A histidine on one of the strands is the most distinctive residue of this site, set among valines, glutamates and arginine-bearing stretches of chain. The target was an N-acetyltransferase from Actinomycetes, and the binder was a nanobody (VHH). All structures and binding outcomes here were computed, and none was measured.

Target sequence: MADTPQDTAGDGHVEVVDNPAERFYELRVDGEPAGVLVYESAGSRRVITHTVIQRGFQGRGLSGRLVRAALDDLRARHHTVTSYCEVVDRFIEAHPEYADLIDPEQPGAGHKGR

Starting nanobody: EVQLVESGGGLVQPGGSLRLSCAASGFDIGKRFISWVRQAPGKGLEWIGVIIPGGFADYNPSLKSLVTISRDNSKNTLYLQMNSLRAEDTATYYCARSESRIGIYSVDGFGIWGQGTTVTVSS

Predicted structure:
């Protein structure tokens, strides 16, 4: 172990960044891409289709961190959400404070009689 | 012309491993959603998993521990690594390209298919 623990710390630094050119939010751990939340744009509505954490990064709660950061950013930008993503649907079920982001007219497959 | 061509199938013993290839032409595999799908004899299509832009993969939960999808952009080729193969994994394996970013878990959304490669798992 190096004398400077932050260079070898186990949890790493987590960042979530929107990539509008490729239409995903990307989660990075110490600058390394570790997961994505994929969307399409439909005016002010964002259609979330996938959330994926790379196998080597699974088991650390990173999908929840990615979803929370993406939904917080979408709220700050005044977007609504259509969800075809089971990961997002489960997150919102567990965190009902995000349920108001779901577009009332086009909520997605997970919100139309699952 | 847009094409997908699978290869690497064959006869394998139970417990064995096999890597299938899917060579793409006419488009950049790194920019599209490409799935592996299989069809056992006399059965319907079963979605295995998808690779998405950025190089991440998502999997059918019932197969997740047995398979790994990867790609090599320099060869425009997608791979399916299968481990601990069983007789029930005997099937024709296809790669297929989604035509949109929505509904990529349904084969109805796949517009470009390969001809398939056959895997037989037999003791």
């Amino acid at each position: 172990m190096a004398d400077t623990p932050q260079d070898t710390a186990g949890d790493g630094h987590v960042e979530v960044v929107d990539n509008p050119a490729e239409r995903f939010y990307e989660l990075r751990v110490d600058g390394e891409p570790a997961g994505v939340l994929v969307y399409e744009s439909a005016g002010s509505r964002r259609v979330i289709t996938h959330t994926v954490i790379q196998r080597g990064f699974q088991g650390r709660g990173l999908s929840g961190r990615l979803v929370r950061a993406a939904l917080d950013d979408l709220r700050a930008r005044h977007h609504t959400v259509t969800s075809y993503c089971e990961v997002v649907d489960r997150f919102i079920e567990a965190h009902p404070e995000y349920a108001d982001l779901i577009d009332p007219e086009q909520p997605g497959a997970g919100h139309k009689g699952r | 012309e847009v094409q997908l061509v699978e290869s690497g199938g064959g006869l394998v013993q139970p417990g064995g491993s096999l890597r299938l290839s899917c060579a793409a032409s006419g488009f950049d595999i790194g920019k599209r959603f490409i799935s592996w799908v299989r069809q056992a004899p006399g059965k319907g299509l079963e979605w295995i998993g998808v690779i998405i832009p950025g190089g991440f993969a998502d999997y059918n939960p019932s197969l997740k521990s047995l398979v790994t999808i990867s790609r090599d952009n320099s060869k425009n080729t997608l791979y399916l690594q299968m481990n601990s193969l069983r007789a029930e994994d005997t099937a024709t394996y296809y790669c297929a390209r989604s035509e949109s970013r929505i509904g990529i878990y349904s084969v109805d959304g796949f517009g470009i298919w390969g001809q398939g490669t056959t895997v037989t798992v037999s003791s």

Numbering is sequential along each chain and follows no antibody scheme. In the starting model, that histidine, target His50, lay against binder Phe33, Ile104 and Tyr105. CDR2 covered the target's Pro33 to Val36 stretch and shared target Arg55 with the framework, while CDR3 reached target Glu40 and Tyr84. Each step mutated the parent sequence, meaning the best binder so far, and was compared with it.

## Step 1: p.Phe56Tyr

Predicted affinity after p.Phe56Tyr, in CDR2, stood above that of the parent sequence. The phenylalanine had rested on target Pro33 to Val36, Val52 and Gln54. Tyrosine kept most of that footprint and hydrogen-bonded to target Glu26, which probably outweighed losing Val52 and the contact between binder Phe33 and target His50. The mutation was carried forward.

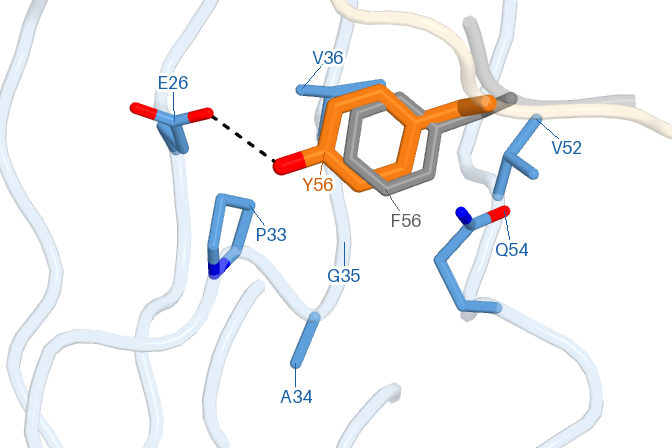
Binder p.Phe56Tyr, with the old side chain gray, the new one orange, and target residues including Glu26, Val36 and Gln54 blue. In every panel, a dashed line is a polar contact in that particular model; some don't hold up in repeat predictions, and the text doesn't count them.

## Step 2: p.Ile102Thr

The CDR3 mutation p.Ile102Thr was predicted to be strongly affinity-reducing. Isoleucine had nestled against target Val47 and Tyr84, whereas the variant could not be placed reliably. Threonine is also branched, but was presumably too small and polar for this hydrophobic patch. Ile102 stayed.

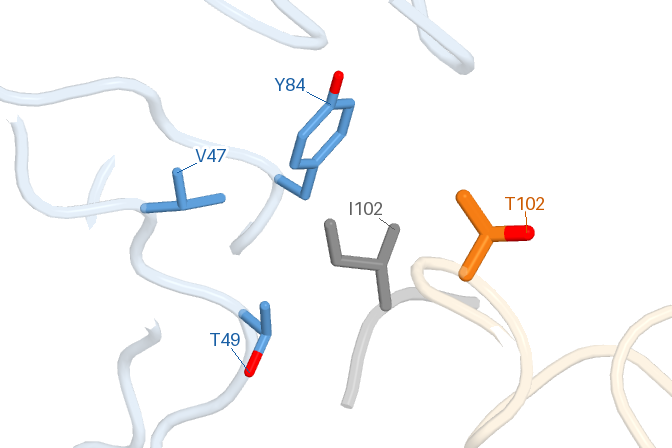
Binder p.Ile102Thr, overlaid on the parent pose, with target Val47, Thr49 and Tyr84.

## Step 3: p.Phe33Asn

With p.Phe33Asn in CDR1, the binder's modelled hold on the target loosened. The ring had only grazed target Val38 and His50, and no trustworthy pose emerged for asparagine, so the contacts explained little. The mutation was dropped.

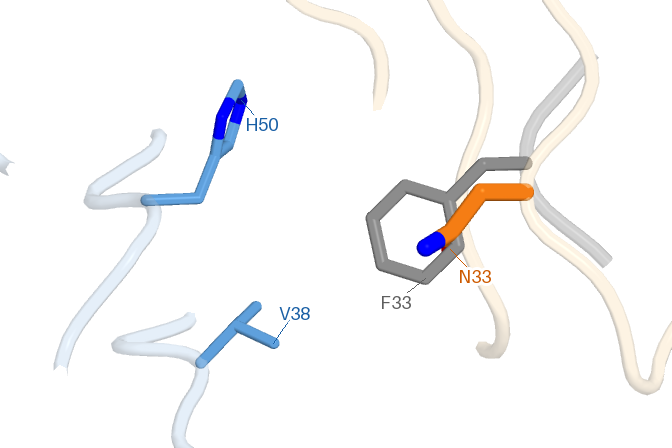
Binder p.Phe33Asn beside target Val38 and His50.

## Step 4: p.Ala57Thr + p.Tyr105Phe

After p.Ala57Thr + p.Tyr105Phe, computed affinity exceeded that of the parent sequence. In CDR2, threonine preserved alanine's backbone hydrogen bond to target Gln54 and added another through its hydroxyl. In CDR3, phenylalanine still leaned on target His50 but gave up tyrosine's hydrogen bond to it. Neither mutation was tried alone, so the credit could not be divided. Both were kept.

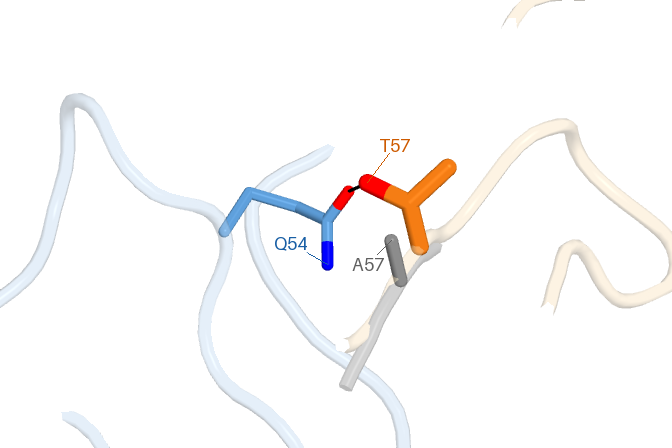
Binder p.Ala57Thr next to target Gln54.

## Step 5: p.Phe105Arg

The prediction marked p.Phe105Arg as affinity-enhancing. Arginine merely brushed target His50, where the ring had packed, while binder Arg101 gained a hydrogen bond to the backbone of target Tyr39. The benefit may therefore have been indirect, through CDR3 settling differently. Arg105 joined the parent sequence.

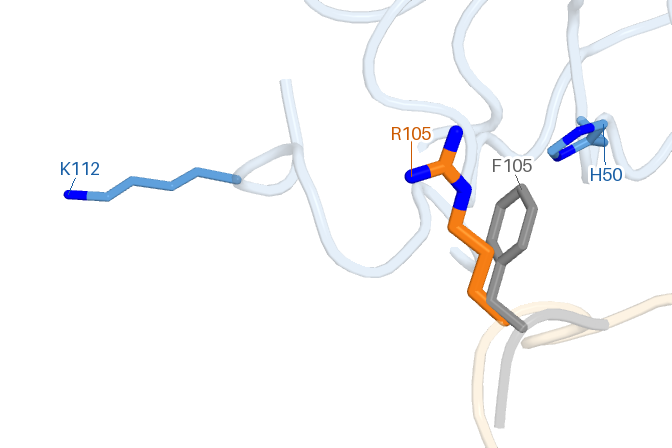
Binder p.Phe105Arg with target His50 and Lys112.

## Step 6: p.Ser106Asp

With p.Ser106Asp in CDR3, the expected grip stayed about the same. Neither residue made a lasting target contact, so the added charge apparently had no partner. The side-chain hydrogen bond from binder Thr57 to target Gln54 disappeared at no evident cost. Ser106 was retained.

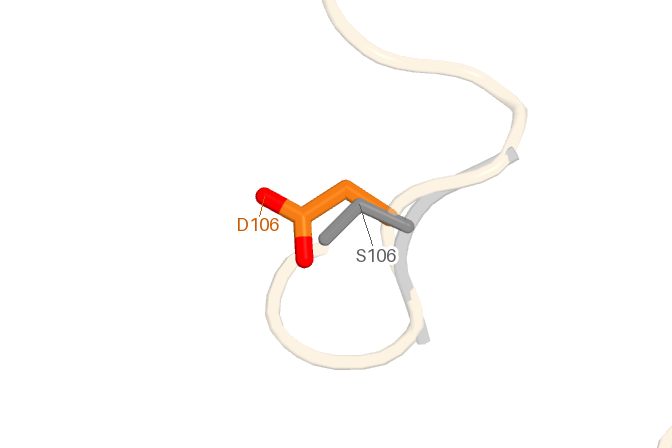
Binder p.Ser106Asp, with no target residue near enough to draw.

## Step 7: p.Phe33Tyr

Modelled affinity after p.Phe33Tyr fell below that of the parent sequence. By now the phenylalanine sat against target Val38, which tyrosine hardly reached, and binder Lys31 also lost its salt bridge to target Glu22. Accommodating the hydroxyl may have nudged CDR1 away. Phe33 remained.

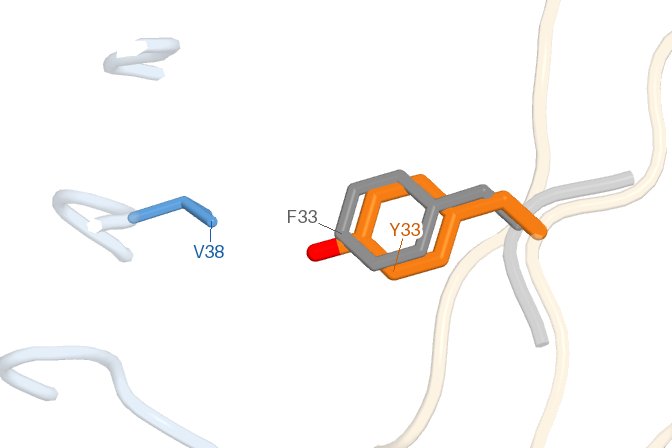
Binder p.Phe33Tyr near target Val38.

## Step 8: p.Ile52Gln

The CDR2 mutation p.Ile52Gln was computed to reduce affinity sharply. Isoleucine had made only glancing contact with target Val36 and Val38, yet the variant had no dependable pose. Such light contact did not explain so large a loss, though a polar amide might sit poorly near valines or unsettle the loop. It was discarded.

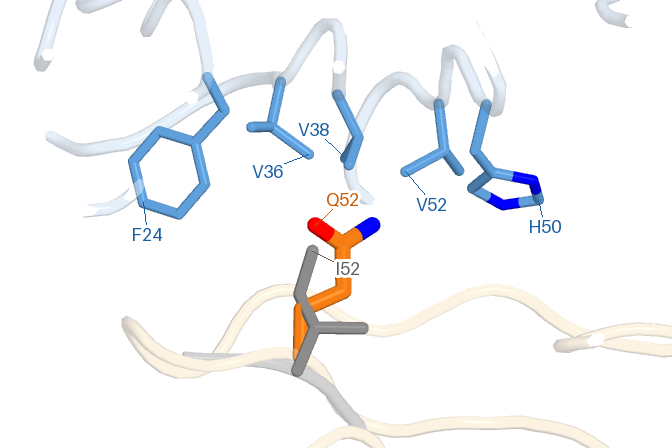
Binder p.Ile52Gln, superimposed on the parent pose, with target residues including Val36 and Val38.

## Step 9: p.Tyr56Asn

Once p.Tyr56Asn was present, the predicted hold slackened greatly. Tyrosine had spanned target Phe24, Glu26, Pro33, Gly35, Val36 and Gln54. Asparagine kept only Gln54, the hydrogen bond to Glu26 went, and the pose shifted. A short amide apparently could replace neither the ring's surface nor its reach, and Tyr56 stayed.

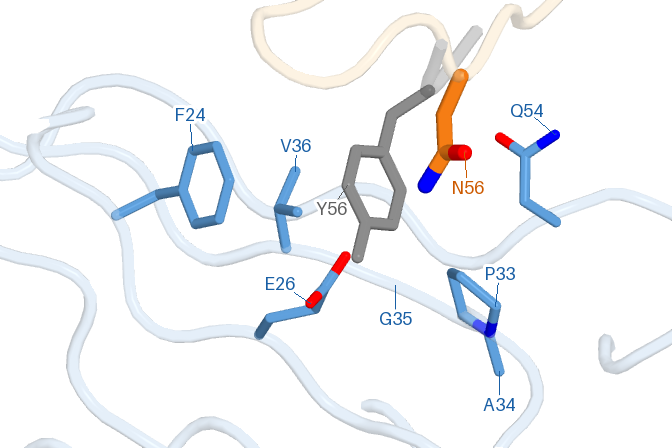
Binder p.Tyr56Asn among target residues including Phe24, Glu26, Val36 and Gln54.

## Step 10: p.Gly55Leu

Predicted affinity after p.Gly55Leu, in CDR2, was roughly level with that of the parent sequence. Glycine and leucine both just skimmed target Gln54, suggesting that the extra bulk found room but nothing useful to bury. The mutation was not adopted.

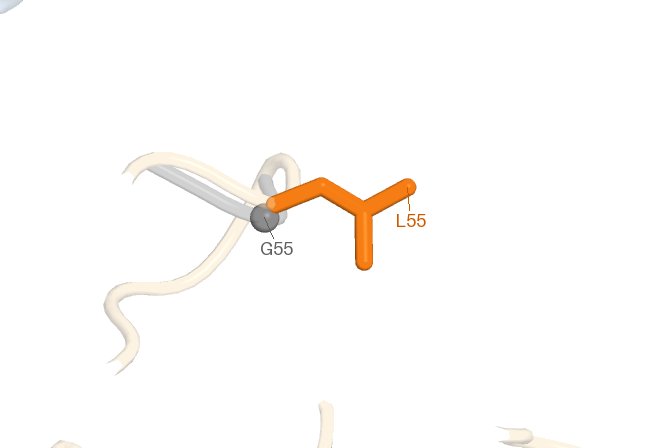
Binder p.Gly55Leu, with no target residue close enough to show.

## Step 11: p.Arg101Ile

In CDR3, p.Arg101Ile was classed by the prediction as strongly affinity-reducing. Arginine had formed a salt bridge with target Glu40 and hydrogen bonds to the backbone of target Glu22, Arg23 and Tyr39, while its own backbone bonded to target Thr49. Isoleucine only packed against Glu40 and Thr49, and binder Thr57 lost its side-chain bond to target Gln54. Removing the like-charge pairing with target Arg23 seemingly could not repay the lost polar network. Arg101 was kept.

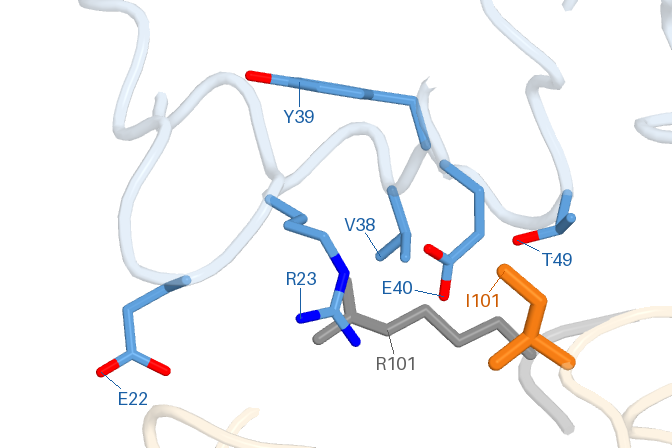
Binder p.Arg101Ile with target Glu22, Arg23, Val38, Tyr39, Glu40 and Thr49.

## Step 12: p.Tyr59Leu

With p.Tyr59Leu in CDR2, the computed grip became much weaker. Tyrosine had lain against target Arg55, which leucine scarcely met. Binder Tyr56 picked up target Ala34, and the Thr57 hydroxyl let go of target Gln54. A flat aromatic face probably suited the arginine better than a branched aliphatic group did. Tyr59 stayed.

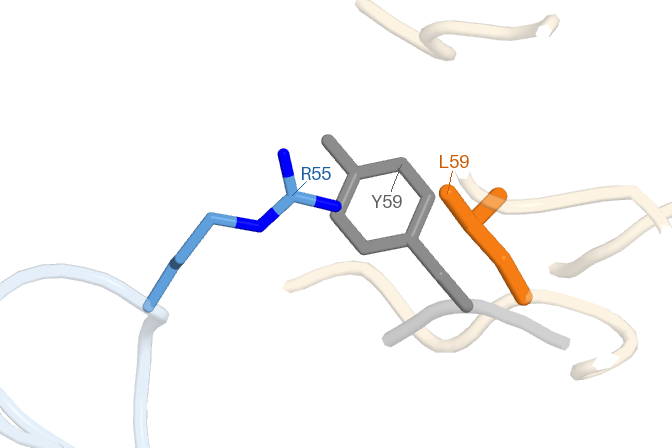
Binder p.Tyr59Leu beside target Arg55.

## Step 13: p.Arg101Lys

Expected affinity after p.Arg101Lys stood below that of the parent sequence. Lysine preserved the salt bridge to target Glu40 and the bond to the Tyr39 backbone, but lost the hydrogen bonds to target Glu22, Arg23 and Thr49. The drop was smaller than with isoleucine, suggesting that charge did part of the job and arginine's broad array of donors did the rest. Lysine was set aside.

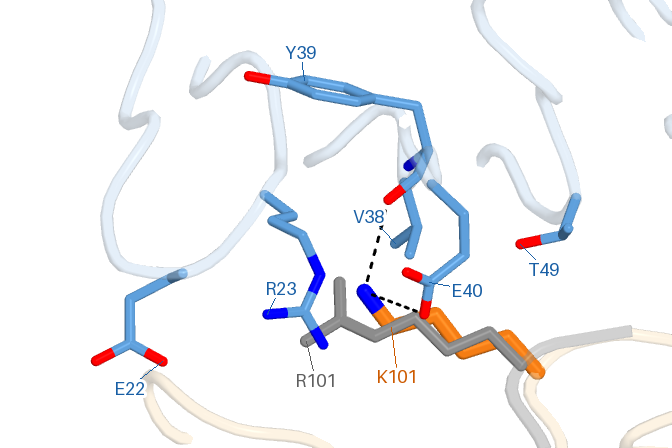
Binder p.Arg101Lys amid target residues including Glu22, Arg23, Tyr39 and Glu40.

## Step 14: p.Arg101Met

The computed verdict on p.Arg101Met was a large reduction in affinity. Of arginine's contacts, only packing against target Thr49 survived. Methionine is long and flexible, so reach without charge or hydrogen-bond donors appeared insufficient. The parent sequence was unchanged.

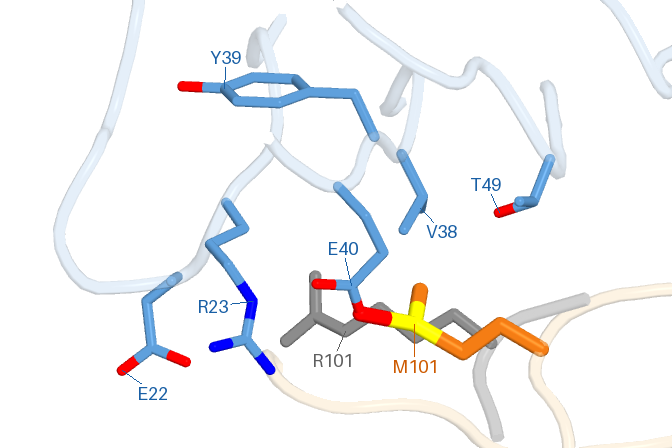
Binder p.Arg101Met with target residues including Glu40 and Thr49.

## Step 15: p.Asp58Thr + p.Tyr59Glu

With p.Asp58Thr + p.Tyr59Glu in CDR2, the modelled hold loosened markedly. Threonine kept aspartate's hydrogen bond to target His50 but packed against that residue instead of target Val52. Glutamate replaced ring packing on target Arg55 with a salt bridge. Elsewhere, binder Tyr56 gained target Ala34 and Val52, and binder Thr57 lost its side-chain bond. The new contacts evidently did not compensate, though the pair alone could not show which mutation was responsible. Neither was kept.

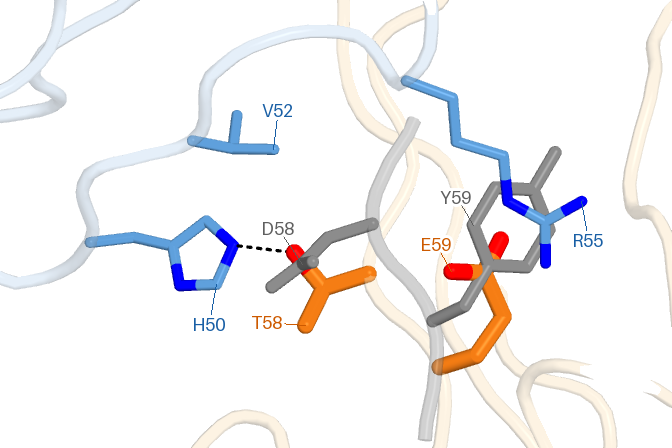
Binder p.Asp58Thr + p.Tyr59Glu with target His50, Val52 and Arg55.

## Step 16: p.Asp58Thr

Predicted affinity after p.Asp58Thr alone lay far below that of the parent sequence. This time the hydrogen bond to target His50 vanished, contact with target Val52 became marginal, and binder Thr57 again lost its hydroxyl bond to target Gln54. Threonine could thus have accounted for the previous loss, although that did not prove Glu59 harmless. Asp58 remained.

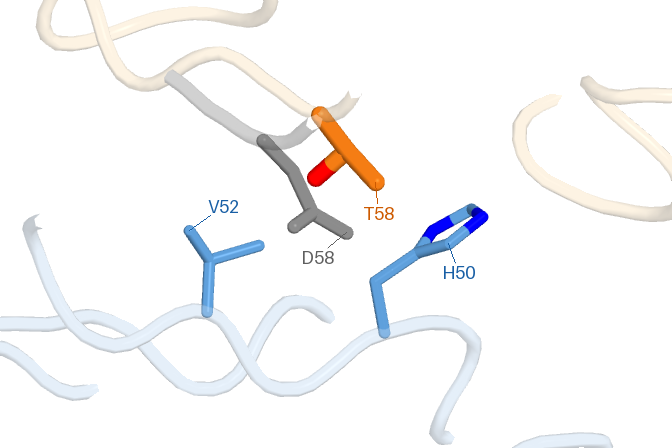
Binder p.Asp58Thr near target His50 and Val52.

## Step 17: p.Arg101Leu + p.Ile102Trp

The pair p.Arg101Leu + p.Ile102Trp was predicted to be severely affinity-reducing. Leucine lost arginine's polar network and only brushed target Glu40 and Thr49, while tryptophan rested on target Tyr84 as isoleucine had. Earlier replacements of Arg101 made leucine the likelier cause, but tryptophan's own effect was unresolved. Both were dropped.

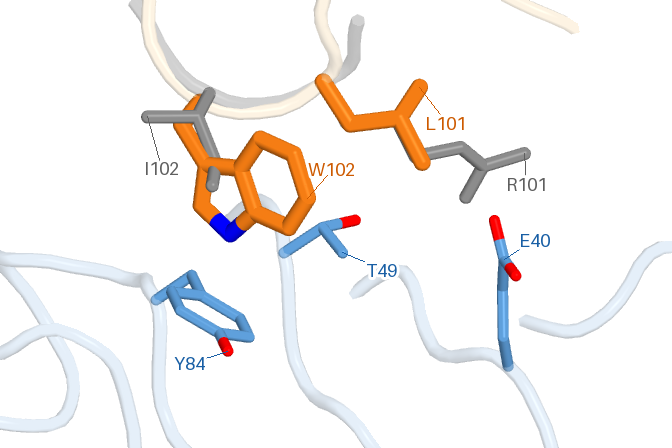
Binder p.Arg101Leu + p.Ile102Trp, with the old binder laid onto the new pose, beside target Glu40, Thr49 and Tyr84.

## Step 18: p.Tyr59Trp

With p.Tyr59Trp, the binder's predicted grip was about unchanged. Tryptophan lay against target Arg55 as tyrosine had, although framework Thr68 lost its hydrogen bond to that arginine. Set beside the leucine result, this suggested that an aromatic face was what mattered. The parent sequence kept tyrosine.

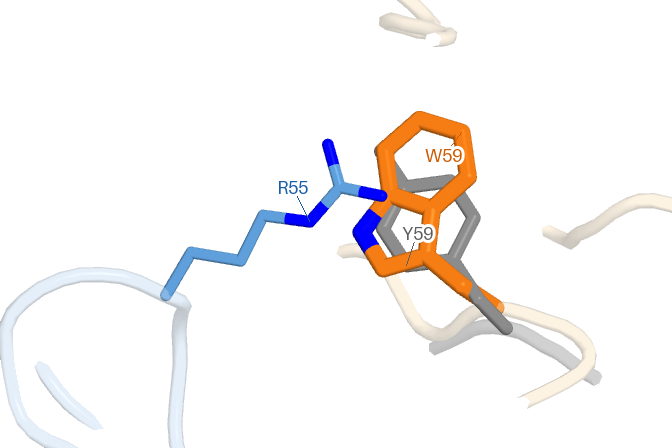
Binder p.Tyr59Trp next to target Arg55.

## Step 19: p.Asp58Asn

Computed affinity after p.Asp58Asn dropped far below that of the parent sequence. Aspartate had bonded to target His50 and touched Val52, whereas the variant gave no convincing pose. Asparagine is nearly the same shape, so the carboxylate's charge or its ability to accept hydrogen bonds was probably needed. Asp58 was retained.

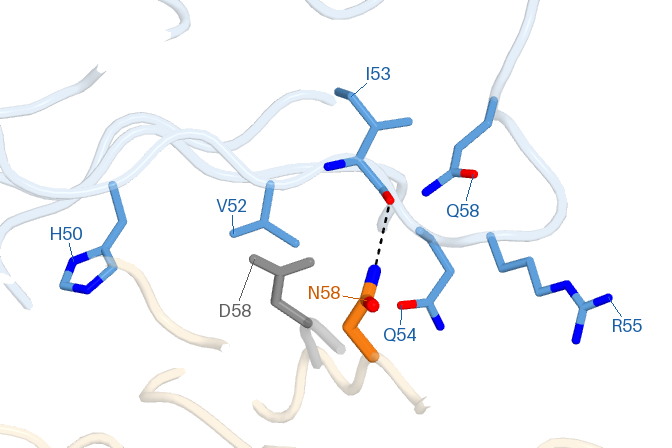
Binder p.Asp58Asn with target residues including His50, Val52 and Arg55.

## The resulting design

The best design overall came from step 5 and carried p.Phe56Tyr + p.Ala57Thr + p.Tyr105Arg. Its predicted binding was far better than that of the starting nanobody, with moderate confidence in the modelled interface.

Final nanobody: EVQLVESGGGLVQPGGSLRLSCAASGFDIGKRFISWVRQAPGKGLEWIGVIIPGGYTDYNPSLKSLVTISRDNSKNTLYLQMNSLRAEDTATYYCARSESRIGIRSVDGFGIWGQGTTVTVSS

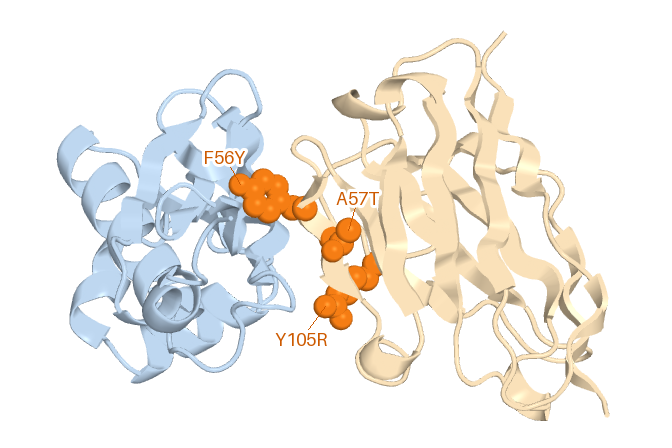
The whole final complex, with the target pale blue, the binder pale orange, and side chains that differ from the start as orange spheres.

The predictions favored an interface carried by CDR2 and CDR3. Binder position 56 did best with tyrosine, whose ring covered the target's Pro33 to Val36 stretch while its hydroxyl reached Glu26. Position 58 called for aspartate facing target His50, and position 59 for an aromatic ring against target Arg55. Position 101 called for arginine, to pair with target Glu40 and bond to the surrounding backbone, and position 102 for a hydrophobic residue such as isoleucine beside target Tyr84.

Around that core, the models preferred binder Phe33 and Ile52 despite their modest contacts, along with Arg105 and, with less certain credit, Thr57. Positions 55 and 106 tolerated the mutations tried without gaining from them. What the predictions advised against was making the hydrophobic positions more polar, removing the rings at 56 or 59, and assuming that a near match, such as lysine for Arg101 or asparagine for Asp58, would do the same job.